Designing a minibinder against methylated-DNA--[protein]-cysteine S-methyltransferase

The target, from Betaproteobacteria: MFNAVIEAPFGKVGIRTGDGAVREIVYLPESTRAFAPDCPLAERAVAQITRYFASAQVDFDLPLAPLGTAFQRRVWDGICAIGAGEVLTYGTLAKRIGSISARAVGQACGSNPFPIVIPCHRVVSASGIGGFAHHGGDGFFRDVKRWLLTHEGVSIR

The starting binder, 75 residues long: SREAYLRRELRRLRRQLRRAIRRAAASGDDEARASYQRLERRFRASLRRARSSDERLEVLIYFERGLFFLQEAFE

Structure prediction before any mutation:
């Protein structure tokens, strides 16, 4: 059960809190029923995420639950060093954190419990930002990622 | 209905995961195959534990995201 579900430019965002920390942030489809935060920490998270939707150049200050394996946390820490308007490839991030596997980095990105706040959308394919048009296919997360990167001033095709 | 929607989308995701496994196997990419197989096994386990339509929606969203990132990392 979420503590809030708010409007987002790409659909909805769900927020789960517990034990004094944000436990999960979830991209949700537009059809999801929205509702106001039910606790002070959820209100704080909503306020900061809403501020991000208005302007990409913001800082987040939220207590995040200490989730993930040591490797996952190393990847997520590396992601947090990527600023708005910047991107890294999976391979470059892997090298930066001392991992030999872009695949393992991709898996850790997909397991990120705190998207937006831990900006995994800033990790991109080596074959390129905006390559989706040549391969067809739609996808909710590709659309969310496109919106986030465009919002941050990253050019995608 | 919401249940019919989720059933259809979860079945589609299962097919996408299996397709990713087959493509990795056909290309001889053992690491990709293992990664997709692990994701598919975790998907099935999470889906068996899901008890409500809300939980099934969260399973769908989580594993669609996981597949997206894996496929992107292998490009």
């Amino acid at each position: 059960m979420f503590n809030a579900v708010i409007e987002a430019p790409f659909g909805k965002v769900g927020i789960r809190t517990g034990d004094g920390a944000v436990r999960e942030i979830v991209y949700l489809p537009e059809s999801t029923r929205a509702f106001a935060p039910d606790c002070p920490l959820a209100e704080r998270a909503v306020a900061q995420i809403t501020r991000y939707f208005a302007s990409a150049q913001v800082d987040f200050d939220l207590p995040l639950a200490p989730l993930g394996t040591a490797f996952q946390r190393r990847v997520w820490d590396g992601i947090c060093a990527i600023g708005a308007g910047e991107v890294l490839t999976y391979g470059t991030l892997a090298k930066r954190i001392g991992s030999i596997s872009a695949r393992a980095v991709g898996q850790a990105c997909g397991s990120n419990p705190f998207p937006i706040v831990i900006p995994c959308h800033r990790v991109v394919s080596a074959s390129g930002i905006g390559g989706f048009a040549h391969h067809g296919g739609d996808g909710f997360f590709r659309d969310v990622k496109r919106w986030l990167l465009t919002h941050e001033g990253v050019s995608i095709r | 209905s919401r249940e019919a929607y989720l059933r259809r989308e979860l079945r589609r995701l299962r097919r996408q995961l299996r397709r990713a496994i087959r493509r990795a196997a056909a290309s001889g990419d053992d690491e990709a195959r293992a990664s997709y197989q692990r994701l598919e096994r975790r998907f099935r386990a999470s889906l068996r534990r899901a008890r409500s339509s809300d939980e099934r929606l969260e399973v769908l969203i989580y594993f669609e995201r996981g597949l997206f990132f894996l496929q992107e990392a292998f490009e």

The site combines a largely nonpolar patch (target Y90, C109, G110, C120 and F141) with charged target residues such as E24, R103 and K145. The binder meets it mainly through helix 3, with help from helix 2. All structures and binding effects described here are computed, not measured.

Each design adds replacements to the working design, the best binder so far. They are discarded unless stated otherwise.

1. What does R65G/A73I/E75Q do? In helix 3, R65 hydrogen-bonds to the backbone of target G110 and N112 and rests on target F141, while A73 meets target Y90. Terminal E75 hydrogen-bonds to target S125. The modelled interface deteriorates sharply, leaving no reliable pose. Losing the backbone bonds may contribute, but the replacements cannot be judged separately.

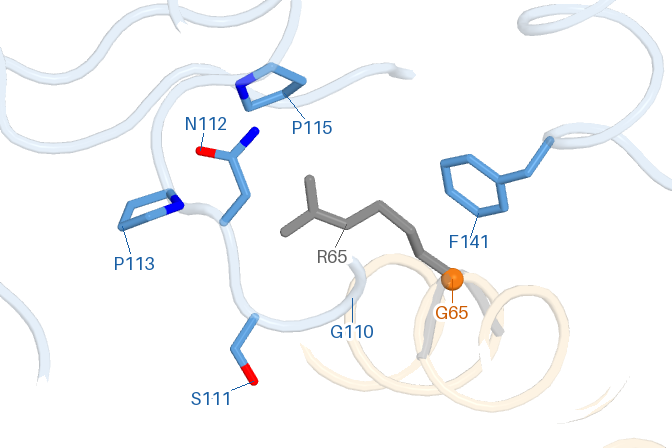
R65G laid onto the earlier pose near target G110, N112 and F141, with the old side chain gray, the new residue orange and the target blue. Only one of the repeated predictions is pictured each time, with dashes for its possible hydrogen bonds; the text goes by what most predictions agree on, which may be fewer bonds.

2. How does R42S/L57I/E72L fare? R42 in helix 2 grazes target S111, and L57 in helix 3 touches target P29. E72 hydrogen-bonds to target Y90, lies against target V124 and S125, and forms a salt bridge with target K145. The predicted effect is strongly negative, and the binder's placement becomes uncertain. Leucine cannot make glutamate's polar contacts, which is one possible cause.

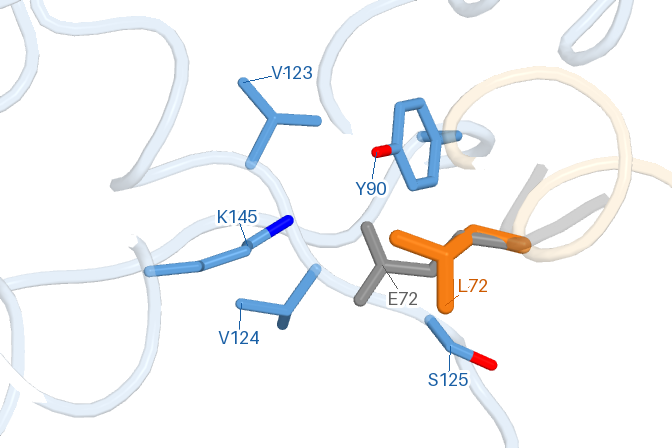
E72L laid onto the earlier pose near target Y90, S125 and K145.

3. What follows from S35Q, at a helix 2 serine with no consistent target contact? It is predicted to be neutral. Q35 reaches target Q107, and binder Q71 now touches target F132, but these added contacts apparently contribute little.

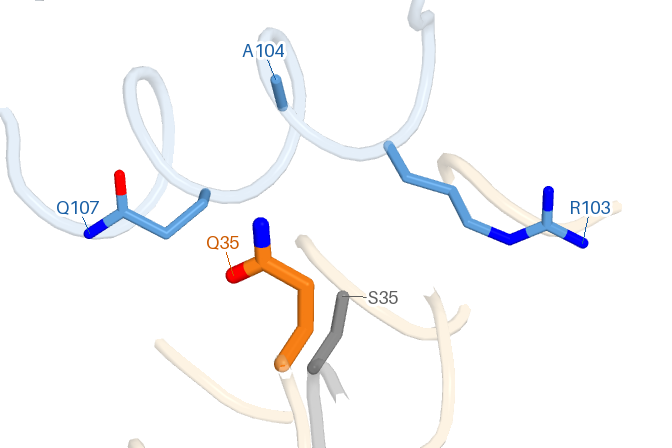
S35Q beside target R103, A104 and Q107.

4. What about S35Q/R65H/F68Q? Besides that serine, this changes R65, bonded to the target backbone, and F68 in helix 3, which lies against target F141, R142 and K145. The combination is predicted to be highly deleterious, with no dependable pose. Since S35Q alone is neutral, suspicion falls on the other two replacements.

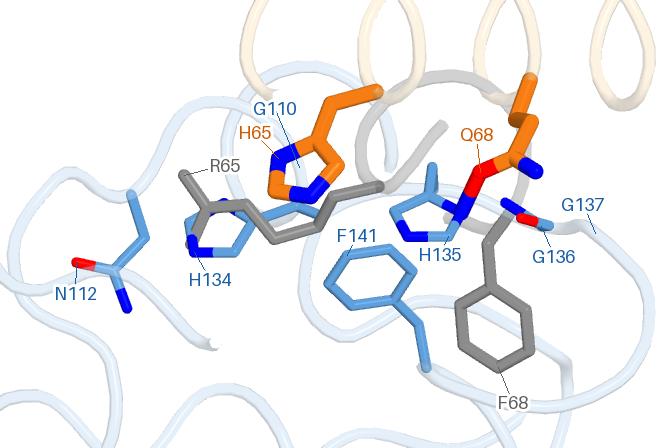
R65H/F68Q with target G110, N112, H135 and F141.

5. What does F68E do alone, replacing the ring that meets target F141, R142 and K145? The modelled interface deteriorates severely, and no clear binding mode remains. Despite the positive charges nearby, this spot seems to need nonpolar contact, which the long stems of arginine and lysine can also offer.

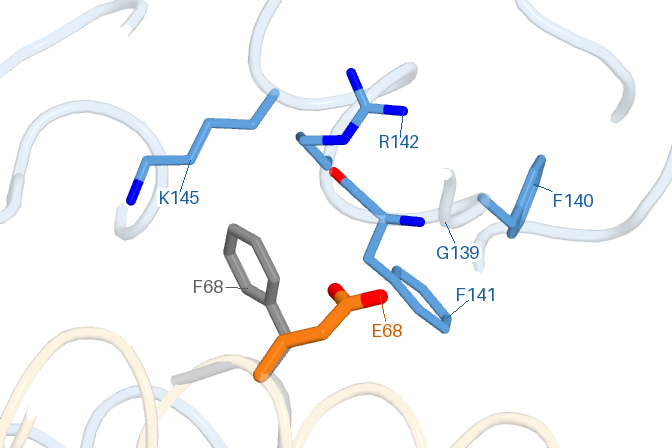
F68E laid onto the earlier pose near target F141, R142 and K145.

6. How does F74I fare at the end of helix 3, where the ring leans on target R103? The modelled interface improves, and F74I enters the working design. I74 still touches target R103, while binder E58 and L70 lose contact with target F2 and Q107, respectively. A compact, branched side chain may fit better, though the contacts do not explain the gain.

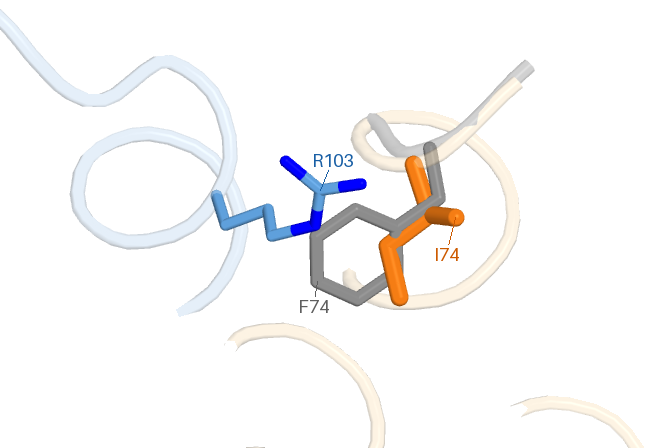
F74I beside target R103.

7. What comes of A32F/F68N/F69D? A32 in helix 2 touches target R103, F68 adjoins target F141, and F69 nestles among target Y90, C109, G110 and C120. The predicted effect is strongly negative, with no trustworthy pose. Making both aromatic residues polar probably strips away central packing, although the added bulk at binder position 32 could also matter.

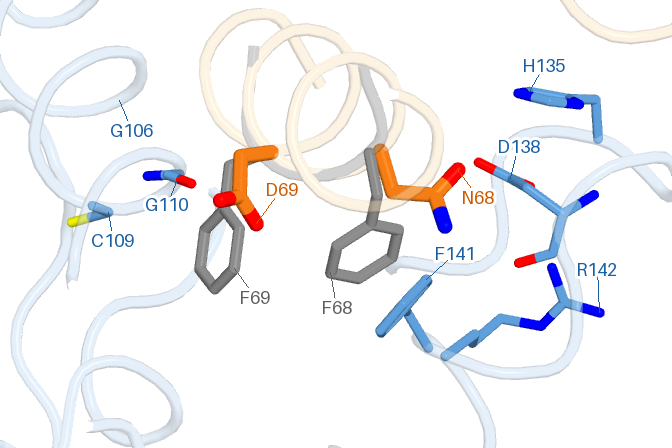
F68N/F69D laid onto the earlier pose near target C109, G110, F141 and R142.

8. What does D29A/Y62I/R65L do? Loop residue D29 pairs with target R103, Y62 in helix 3 hydrogen-bonds to target S111, and R65 bonds to the backbone of target G110 and N112. The set is predicted to be highly deleterious, and the binder cannot be placed reliably. None of the new side chains can make those polar contacts, which plausibly explains the joint loss.

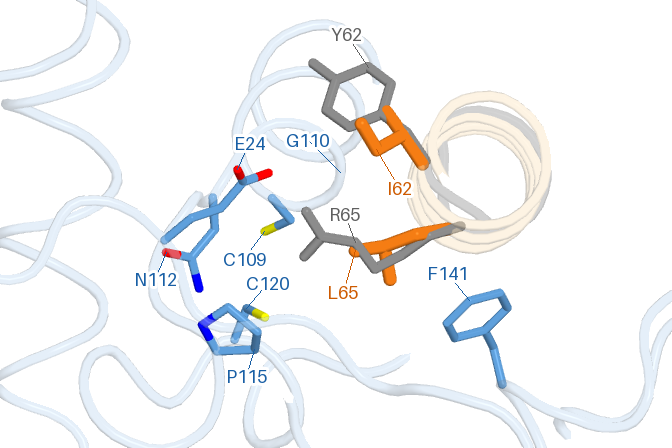
Y62I/R65L laid onto the earlier pose near target E24, G110, N112 and F141.

9. What happens with D29T, at the loop aspartate that forms a salt bridge with target R103? The modelled interface deteriorates greatly. T29 finds no lasting contact, and the binder adopts a different pose. This suggests that the charge pair helps orient the binder.

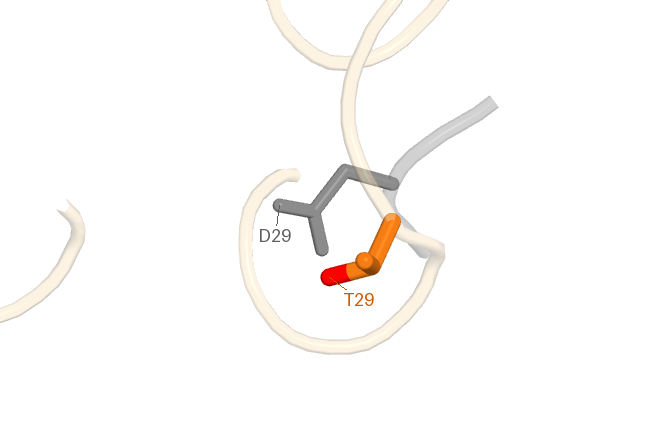
D29T, with the old binder laid onto the new pose.

10. How does E75Q fare alone, at a terminus that now only brushes target S125? It is predicted to be neutral. Q75 skims target S125, S127, G130 and G131, so the side chain's charge seems to matter little at this loosely engaged end.

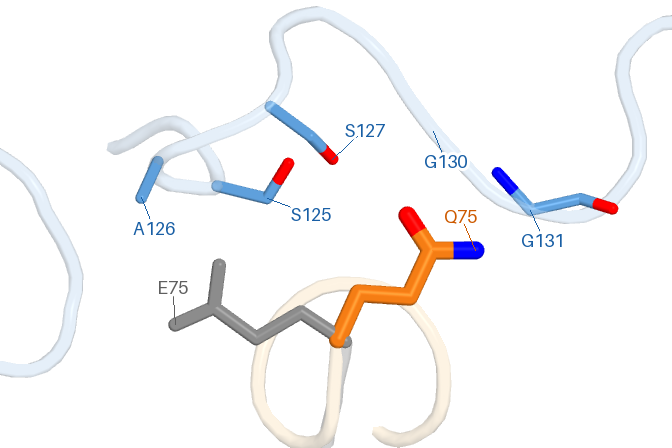
E75Q near target S125, S127, G130 and G131.

11. What does F69W do at the ring enclosed by target Y90, C109, G110 and C120? The predicted effect is negative. W69 keeps those neighbors and adds target H121 and K145, but binder R65 loses its bond to target N112 and binder E72 its contact with target S125. The larger ring may nudge nearby residues out of position.

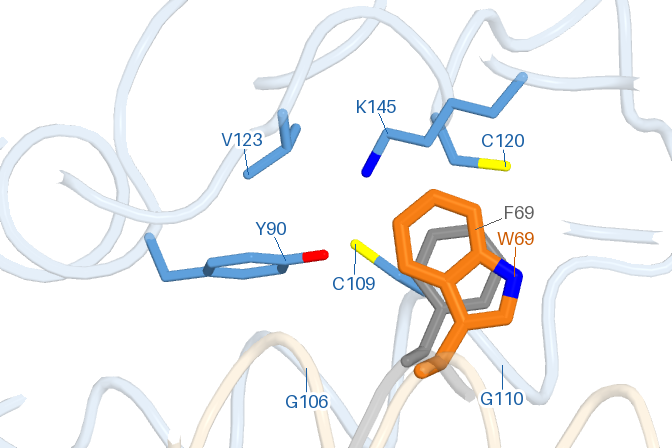
F69W among target Y90, C109, G110, C120 and K145.

12. What about F68L, again at the ring against target F141, R142 and K145? The modelled interface deteriorates, though less than with glutamate. L68 retains target F141 and R142 but misses K145. Nonpolar character apparently does part of the job, with the ring's size and shape supplying the rest.

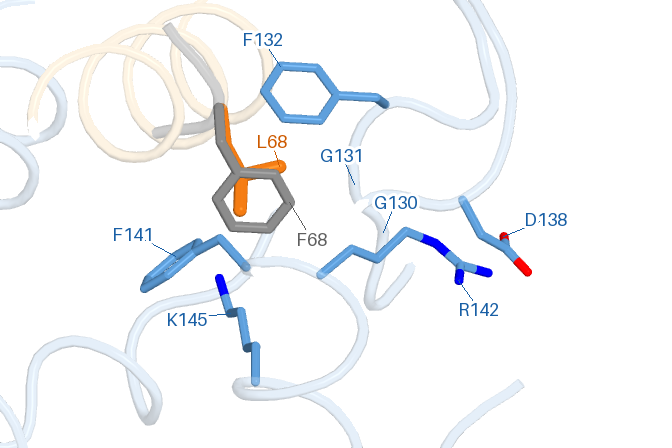
F68L with target F132, F141, R142 and K145.

13. What follows from E31R in helix 2, where glutamate hydrogen-bonds to target S101 and pairs with target R103? It is predicted to be highly deleterious, and no convincing pose emerges. Reversing the charge likely turns attraction to that arginine into repulsion.

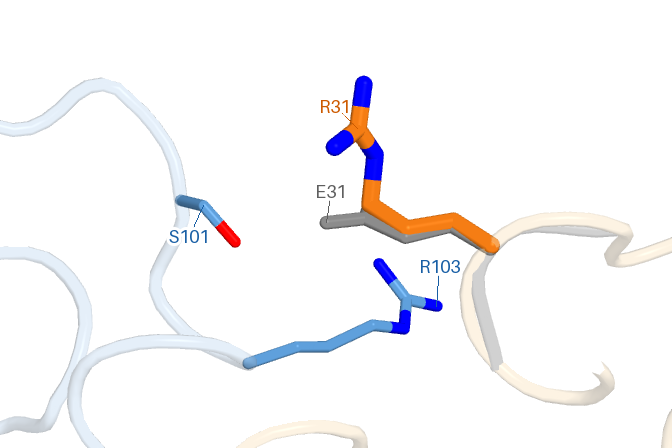
E31R laid onto the earlier pose near target S101 and R103.

14. How does E72V fare, at the glutamate that engages target Y90, S125 and K145? The predicted effect is strongly negative, leaving the pose unresolved. Valine, like the leucine in design 2, offers neither the hydrogen bond nor the salt bridge, which points to a need for the carboxylate.

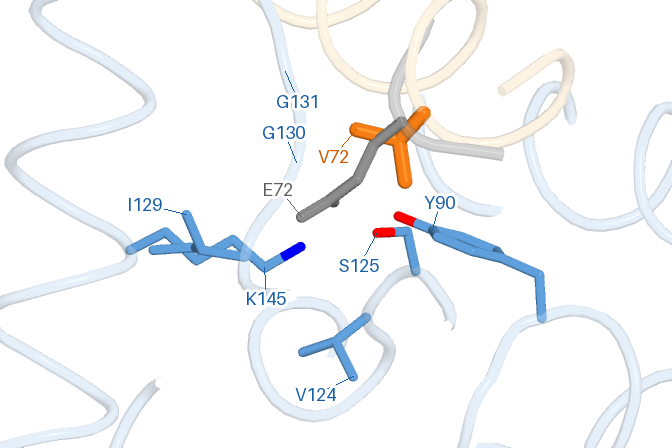
E72V with target Y90, V124, S125 and K145.

15. What comes of Y62R/R65Q/E72D along helix 3? Y62 bonds to target S111, R65 to the backbone of target G110 and N112, and E72 to target Y90 and K145. The modelled interface improves greatly, and all three replacements join the working design. R62 forms a salt bridge with target E24 and hydrogen-bonds to the backbone of target I25, N112 and P113. Q65 preserves the old backbone bonds and lies against target G110 and F141. D72 keeps its predecessor's partners and adds a bond to the backbone of target S125. The pose shifts: binder Y5 and L57 meet target P29, and binder E58 regains target F2, while binder E31 stops packing against target R103 but keeps the salt bridge. Shorter side chains at 65 and 72 may let the helix settle while R62 adds an anchor, but no single replacement can take the credit.

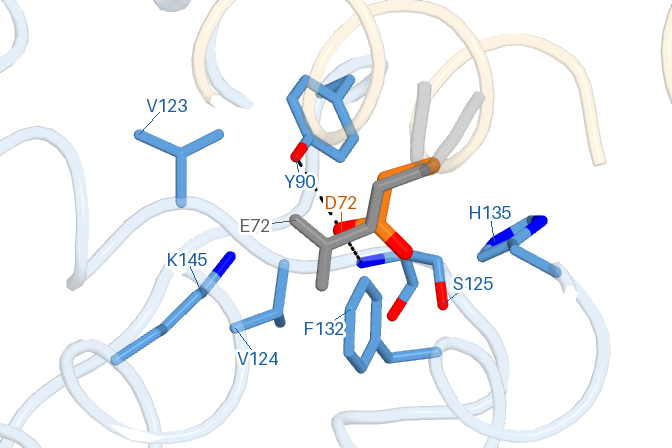
E72D with target Y90, V124, S125 and K145.

16. What does G66K do in helix 3, where glycine only just reaches target G110? The modelled interface deteriorates sharply. K66 presses on target G110 and hydrogen-bonds to target S111, but binder Y5 loses target P29, and binder E64 loses its packing and backbone bond with target F140. A long side chain here probably props the helix away from the surface.

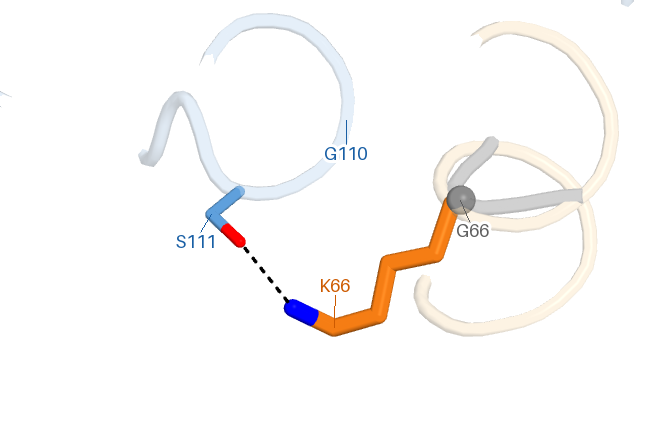
G66K beside target G110 and S111.

The best binder overall is design 15, which carries Y62R/R65Q/E72D/F74I. Its modelled interface is confidently placed and far better than the starting one.

Its sequence: SREAYLRRELRRLRRQLRRAIRRAAASGDDEARASYQRLERRFRASLRRARSSDERLEVLIRFEQGLFFLQDAIE

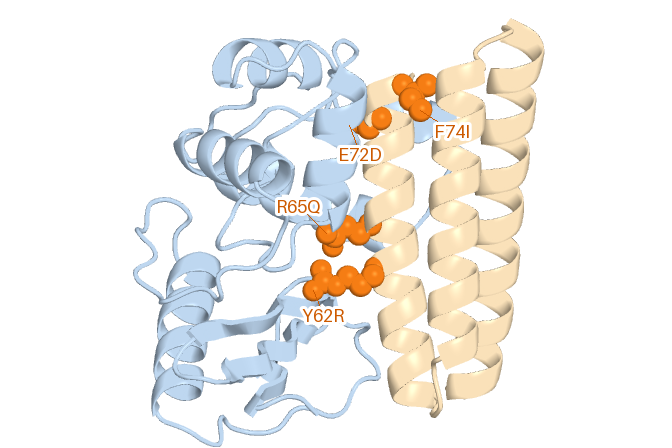
The final complex, with the target pale blue, the binder pale orange and the side chains that differ from the start as orange spheres.

The predictions favor a binder whose helix 3 presents a nonpolar center flanked by polar anchors. Phenylalanine is preferred at binder 68, against target F132, F141 and K145, and at binder 69, among target Y90, C109, G110 and C120. Isoleucine suits binder 74, against target R103. The best polar arrangement, tested only as a set, puts arginine at 62 toward target E24, glutamine at 65 toward the target backbone, and aspartate at 72 toward target Y90, S125 and K145. Outside this helix, acidic side chains at binder 29 and 31 are favored as partners for target R103.

The predictions tolerate glutamine at binder 35 and 75. They disfavor removing the charge at 29, reversing it at 31, making 72 nonpolar, shrinking or charging 68, enlarging 69 to tryptophan, and putting a long side chain such as lysine at 66. Glycine, histidine and leucine at 65 appear only in unfavorable combinations, so keeping that position's bonds to the target backbone looks the safer course.